The target is a RAMA domain-containing protein from Actinomadura, possibly just one domain of it.

Target sequence: MIGFGDDPNSVLRRLAGLNATVSPRVGNRVEDQPNEHKDGKLLPLIEAGRLRAGDMLIWRRPRKKETYRATVTERGCIRLEDGEVFTDPSPAAAKLAGQQTNGWDAWKFDGTKLNDLK

Starting antibody Fv, with heavy and light chains each numbered sequentially: VH: EVQLVESGGGLVQPGGSLRLSCAASGFSISSYLMHWVRQAPGKGLEWVAYISAKEDETDYADSVKGRFTISADTSKNTAYLQMNSLRAEDTAVYYCARSEDTDDDDTPLYFDYWGQGTLVTVSS VL: DIQMTQSPSSLSASVGDRVTITCRASQDIFRQLAWYQQKPGKAPKLLIYSASTLQSGVPSRFSGSGSGTDFTLTISSLQPEDFATYYCQQYWSLPLTFGQGTKVEIK

In silico complex, binder last:
């Protein structure tokens, strides 16, 4: 949550109005990503051999004219195109959509929902 | 049995108007996306428009924006295409088709059922 | 807009031949591709969706492959009833777009 009284959905909605294609003029700069070194929620899928670090996740929203890409990190986090890293797929999706989102249903690897890889 | 039946085609002069209907049976149009796809004589397929009756949401191909309006009447289980300011290049067989609507935004926009088509001829 | 280019525009083949039709997208569409068969005077009929998934009721001689930008429809043993025009269609993004069609004629 951003700490100035903004509700998280309002802030995420404003950010979700940006083009999902990362550009230097519009995209977030890459900052320290403290989550990058934490164990992410996808780590059990990596350990089970159902995902690998570097695998691309896609969330396609053709009717909203948006498509989001992300990569699986070595410790099972999800890295968005702007470089931001999340330990859980749901906050990553919520940032992009600007609203609460079940990232386990939104993000897919090779057409399969993350939730169906468990 | 899923069926889609188009009607309302005919001969019309340039600048004229025509309304096409797509009567659906065997499913509720409120649970699907309804589309119009057209095919000029001897030519390929061109997507025209869709409607989600559930979400009251539409989109159009650039070639028809501002001239065509897709709508739906769920009580009659029927989709419509109002065509205004018709041009010779609008001459085509107009097909009604459906695609599934999904809750997760990853919408599978391909057409599992099609109607038989209705011919629209725009000619002086 | 995503342009879909089919090759060849037409072909002639004998019953029993293996027929291959290709479709190329102007950008990566992953696997969001469908194939349709259209016989003269009839509406198109869905054959394949998600690049390789066979629609219910479609004979197993039809198959699809590919991802990204290059896709193939294969008829493993052409039958007389397969005389038709075949279209690919991307559904990665709006507007939905079709290839120009491939007409398959039986010798």
């Amino acid at each position: 949550m951003i700490g100035f009284g903004d509700d998280p959905n309002s802030v995420l909605r404003r950010l979700a109005g940006l083009n999902a294609t990362v550009s230097p003029r519009v995209g977030n700069r890459v900052e320290d990503q403290p989550n990058e070194h934490k164990d992410g929620k996808l780590l059990p899928l990596i350990e089970a051999g159902r995902l690998r670090a570097g695998d691309m996740l896609i969330w396609r929203r053709p009717r909203k004219k948006e498509t989001y890409r992300a990569t699986v990190t070595e410790r099972g986090c999800i890295r968005l195109e702007d470089g931001e890293v999340f330990t859980d797929p749901s906050p990553a999706a919520a940032k992009l959509a600007g609203q609460q989102t079940n990232g386990w249903d939104a993000w897919k690897f090779d057409g399969t929902k993350l939730n169906d890889l468990k | 049995e899923v069926q889609l039946v188009e009607s309302g085609g005919g001969l019309v002069q340039p600048g004229g108007s025509l309304r096409l209907s797509c009567a659906a049976s065997g499913f509720s149009i409120s649970s699907y996306l309804m589309h119009w796809v057209r095919q000029a004589p001897g030519k390929g397929l061109e997507w025209v428009a869709y409607i989600s009756a559930k979400e009251d949401e539409t989109d159009y191909a650039d070639s028809v924006k501002g001239r065509f309006t897709i709508s739906a009447d769920t009580s009659k289980n029927t989709a419509y295409l109002q065509m205004n300011s018709l041009r010779a290049e609008d001459t085509a067989v107009y097909y009604c088709a459906r695609s599934e609507d999904t809750d997760d935004d990853d919408t599978p926009l391909y057409f599992d059922y099609w109607g038989q088509g209705t011919l629209v001829t725009v000619s002086s | 807009d995503i342009q879909m280019t089919q090759s060849p525009s037409s072909l002639s083949a004998s019953v029993g031949d293996r027929v291959t039709i290709t479709c190329r997208a102007s950008q990566d569409i992953f696997r969001q591709l469908a194939w349709y068969q259209q016989k003269p005077g009839k509406a198109p009929k869905l054959l394949i969706y998600s690049a390789s998934t066979l629609q219910s009721g479609v004979p197993s001689r039809f198959s699809g492959s590919g991802s990204g930008t290059d896709f193939t429809l294969t008829i493993s043993s052409l039958q007389p009833e397969d005389f038709a025009t075949y279209y690919c269609q991307q559904y990665w993004s709006l507007p939905l777009t079709f290839g120009q069609g491939t007409k398959v004629e039986i010798k």

All structures and effects described here come from computer predictions of the interface, not from measurements.

What does tryptophan do in place of heavy Asp106, which lies against target Arg60 and forms salt bridges with it and Lys108?

Result: The swap is predicted to impair binding severely, and no reliable pose emerges. Losing two charge pairs while adding bulk may be too much for this version of CDR-H3.

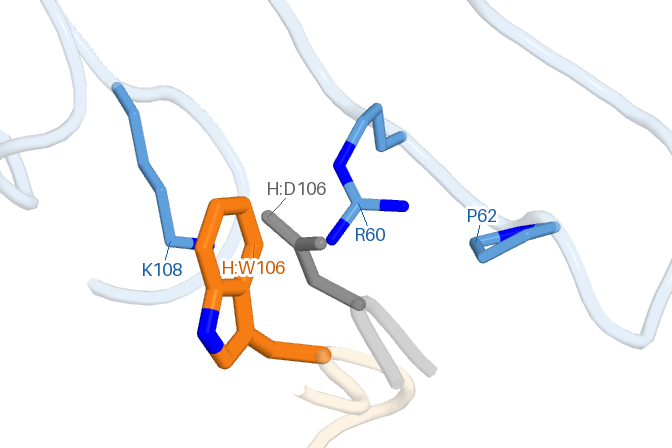
Tryptophan in place of heavy Asp106 near target Arg60, Pro62 and Lys108, with the old side chain gray, the new one orange and target residues blue. These views use one predicted model apiece and draw its polar contacts as dashes; some don't hold up in repeat predictions, and the text doesn't count them.

Light Phe30, in CDR-L1, rests on target Met56 and Ile58. What if methionine takes its place?

Result: The swap is predicted to be tolerated, and the baseline stands. Methionine keeps Ile58 and trades Met56 for Asp110, apparently an even exchange.

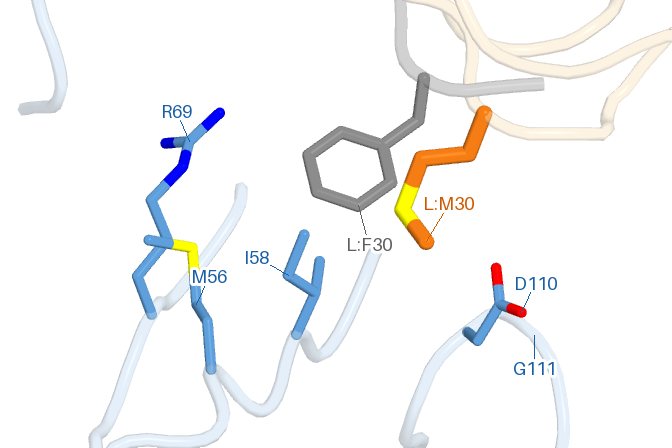
Methionine in place of light Phe30, near target Met56, Ile58 and Asp110.

How does tyrosine fare in place of heavy Asp105, the CDR-H3 salt-bridge partner of target Arg61?

Result: The predicted effect is positive, and this becomes the baseline. The pose shifts, setting the tyrosine against target Asn102, Asp105 and Ala106. Light Ser93 gains a hydrogen bond to target Arg60, while heavy Asp106 lets go of that arginine. The ring's broad contact probably outweighs the lost charge pairs.

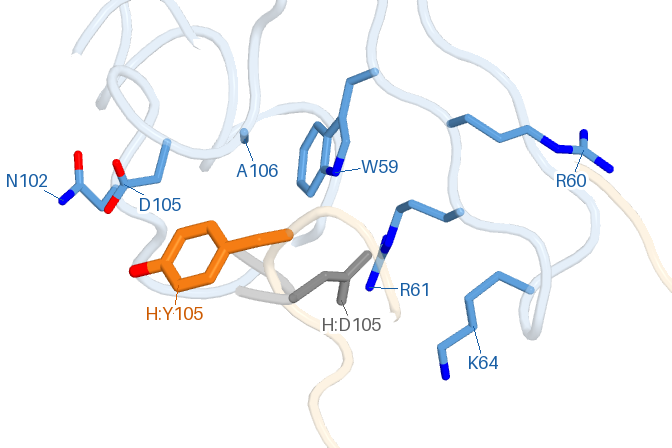
Tyrosine in place of heavy Asp105, with target Arg61, Asn102, Asp105 and Ala106.

Heavy Tyr50, in CDR-H2, only grazes target Arg63. What happens with proline there?

Result: The design is far less likely to bind, by the model, and has no dependable pose. So faint a contact hardly explains this; the tyrosine may support the surrounding loops.

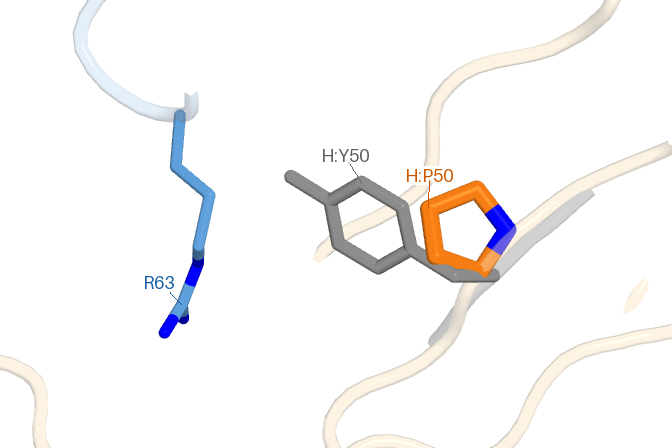
Proline in place of heavy Tyr50, laid onto the earlier pose beside target Arg63.

What about tryptophan in place of heavy Asp106 together with glutamate in place of heavy Thr107? The aspartate now just brushes target Lys108, and the threonine sits against Pro62 and Arg63.

Result: The pair is predicted to improve binding, and both swaps join the baseline. In a shifted pose, the tryptophan covers target Ile58, Trp59, Arg60, Ala106 and Lys108 and hydrogen-bonds to the Ala106 backbone. The glutamate keeps threonine's contacts and adds a hydrogen bond to the Arg63 backbone, while heavy Tyr105 gains contact with target Trp59. This round cannot divide the credit, but the contrast with the first suggests that tryptophan needs suitable neighbors.

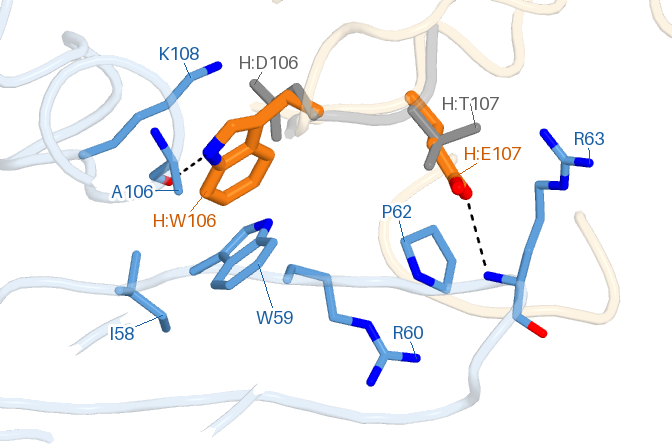
Tryptophan and glutamate in place of heavy Asp106 and Thr107, with target Trp59, Arg60, Pro62, Arg63 and Ala106.

Heavy Asp104 forms a salt bridge with target Lys113, and light Tyr91, in CDR-L3, skims target Pro62. What follows from asparagine in place of the first and arginine in place of the second?

Result: The predicted effect is strongly negative. The pose moves, the asparagine makes only glancing contacts, and heavy Trp106 leaves target Ile58 and Trp59. The arginine lands near target Lys108, so repulsion may add to the loss of the salt bridge, though neither swap is tested alone.

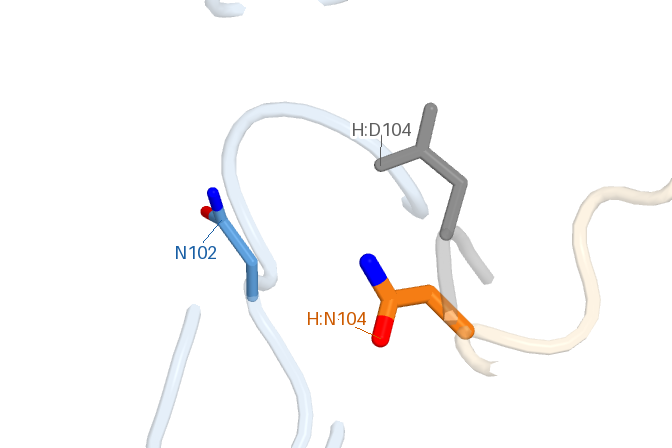
Asparagine in place of heavy Asp104 near target Asn102, with the old binder laid onto the new pose.

And asparagine in place of heavy Asp104, target Lys113's partner, combined with aspartate in place of light Ser93, which hydrogen-bonds to target Arg60?

Result: This combination is predicted to be damaging. The aspartate gains a salt bridge with Arg60, but the Lys113 bridge disappears, as do hydrogen bonds from heavy Tyr105 and Glu107 to the target's backbone. The asparagine, common to this round and the previous one, is a suspect, but its share is unknown.

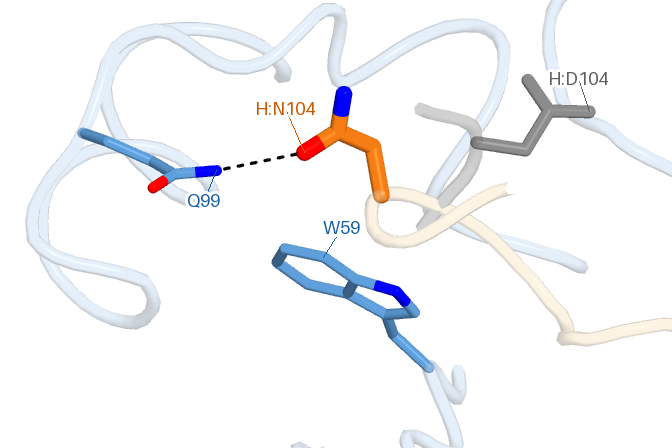
Asparagine in place of heavy Asp104 near target Trp59 and Gln99, with the old binder laid onto the new pose.

Heavy Tyr50 now lies against target Arg63. What does alanine do in its place?

Result: Predicted binding falls sharply, and the model finds no convincing pose. Alanine and proline both remove the aromatic ring, which points to a need for its bulk, perhaps to brace the binding site.

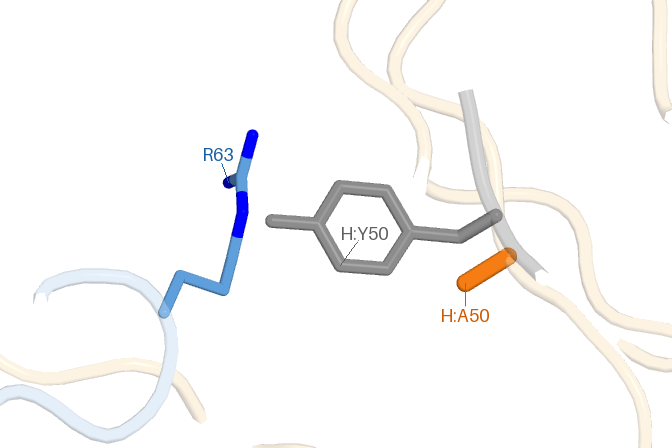
Alanine in place of heavy Tyr50, beside target Arg63.

What does methionine in place of light Phe30 do on the current baseline, where phenylalanine still touches target Met56 and Ile58?

Result: Here the swap is predicted to be advantageous, and it is carried forward. Methionine again meets target Ile58 and Asp110, and light Arg31 reaches target Gly111. The heavy Asp104 salt bridge and some light Trp92 contacts are lost, so contacts alone do not explain the gain. A flexible side chain may better suit the pose adopted since the second round.

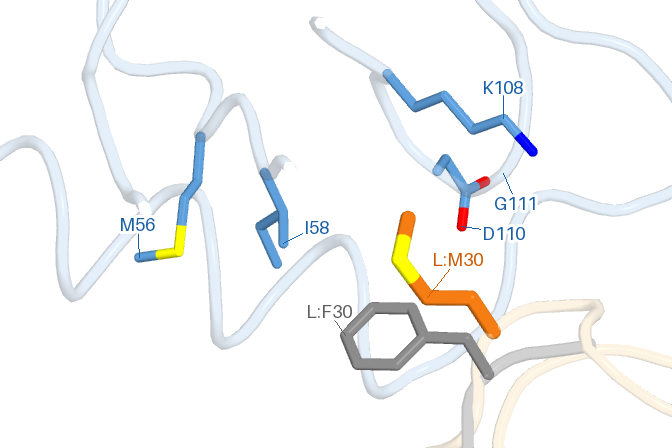
Methionine in place of light Phe30, with target Met56, Ile58, Asp110 and Gly111.

Heavy Glu107 sits against target Pro62 and Arg63 and hydrogen-bonds to the latter's backbone. What if threonine returns in its place?

Result: The reversal is predicted to impair binding greatly. Threonine touches the same residues but lacks the hydrogen bond, and heavy Tyr105 loses its hold on target Trp59. Glutamate's longer reach seems to anchor the loop, which may partly explain the first round, where tryptophan also sat beside threonine.

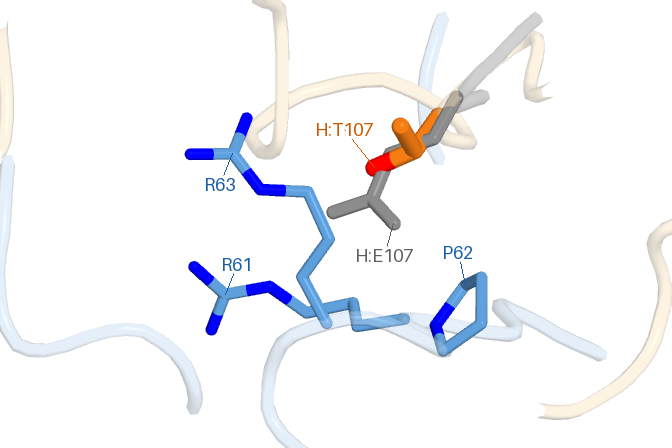
Threonine in place of heavy Glu107, with target Arg61, Pro62 and Arg63.

Heavy Trp106 spans target Trp59, Arg60, Ala106 and Lys108, with a hydrogen bond to the Ala106 backbone. How does serine fare in its place?

Result: By the model, the design is less likely to bind. Serine hardly reaches Trp59 and Arg60, and heavy Tyr105 slips off target Trp59 and Thr101. With these neighbors, the large ring appears to fill space that serine cannot.

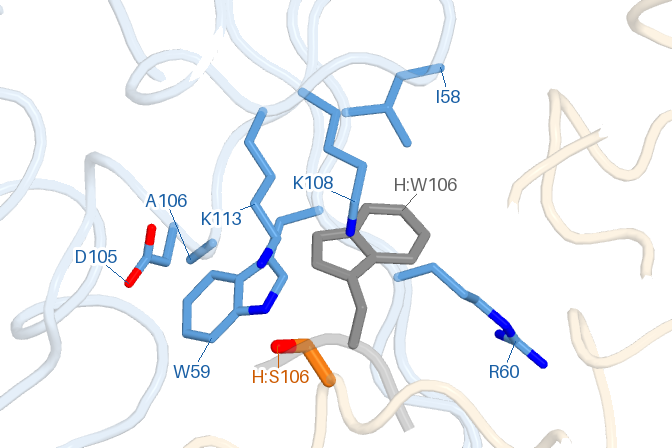
Serine in place of heavy Trp106, with target Trp59, Arg60, Ala106 and Lys108.

What does arginine do in place of heavy Lys54, a CDR-H2 residue with no lasting target contact?

Result: The predicted effect is neutral, so lysine stays. Arginine keeps the charge and likewise finds no steady partner.

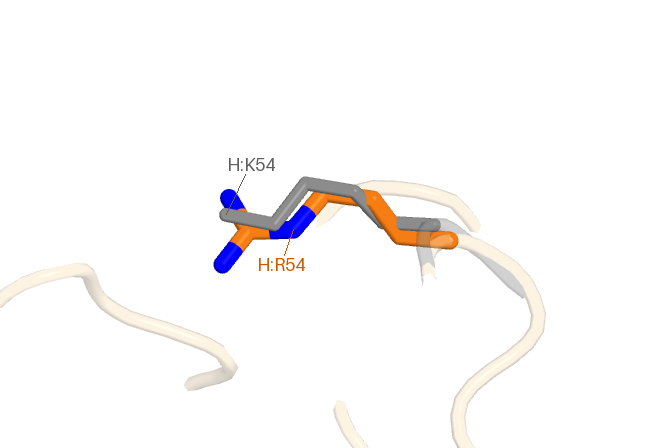
Arginine in place of heavy Lys54, with no target residue close enough to draw.

Light Tyr91 only brushes target Pro62. What happens with glutamate in its place?

Result: The swap is predicted to be very damaging. A backbone hydrogen bond to target Arg60 appears, but heavy Tyr105 and Trp106 lose their hydrogen bonds to the backbones of target Asn102 and Ala106. Since the design with arginine here also fared poorly, the ring may matter as a support for CDR-H3.

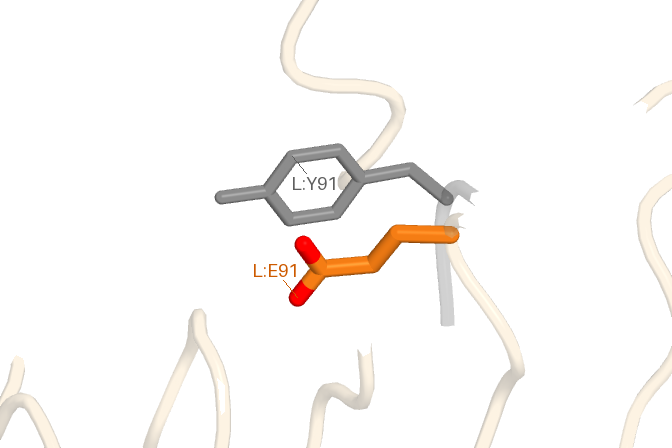
Glutamate in place of light Tyr91, with no target residue close enough to draw.

How about threonine in place of heavy Ser30, which has no steady target contact from its spot in CDR-H1?

Result: Predicted binding is essentially unchanged, and the baseline stands. Threonine makes no lasting contact either, so its extra methyl group probably matters little.

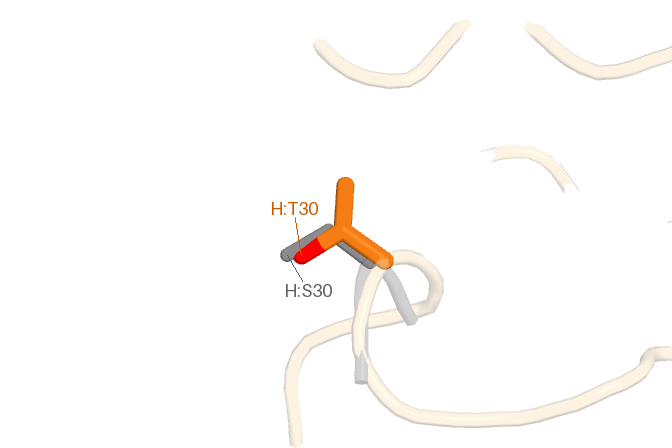
Threonine in place of heavy Ser30, with no target residue close enough to draw.

The best design overall carries heavy Tyr105, Trp106 and Glu107 and light Met30. It has a confidently modelled interface and is predicted to bind far better than the start.

Final sequence: VH: EVQLVESGGGLVQPGGSLRLSCAASGFSISSYLMHWVRQAPGKGLEWVAYISAKEDETDYADSVKGRFTISADTSKNTAYLQMNSLRAEDTAVYYCARSEDTDDYWEPLYFDYWGQGTLVTVSS VL: DIQMTQSPSSLSASVGDRVTITCRASQDIMRQLAWYQQKPGKAPKLLIYSASTLQSGVPSRFSGSGSGTDFTLTISSLQPEDFATYYCQQYWSLPLTFGQGTKVEIK

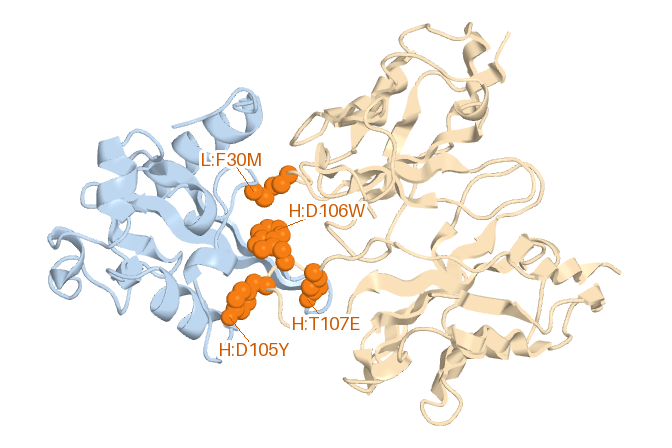
The final complex, with the target pale blue, the binder pale orange and the changed side chains as orange spheres.

What does this target want from a binder? The predictions favor aromatic side chains at heavy 105 and 106, covering target Trp59, Arg60, Asn102 and Ala106, together with glutamate at heavy 107 to reach the Arg63 backbone. Flexible, hydrophobic methionine at light 30 then suits target Ile58. Around this core, heavy Glu57 and Asp101 pair with target Arg63, heavy Asp59 with target Lys65, and light Asp28 with target Arg13, while light Trp92 and Ser93 hold target Arg60.

The predictions argue against losing the tyrosine at heavy 50 or light 91, shrinking heavy 106, or placing tryptophan there without its partners. Heavy Asp104 is more safely kept, though the evidence is indirect. Even on this positively charged surface, adding an acidic side chain is no guarantee of better predicted binding.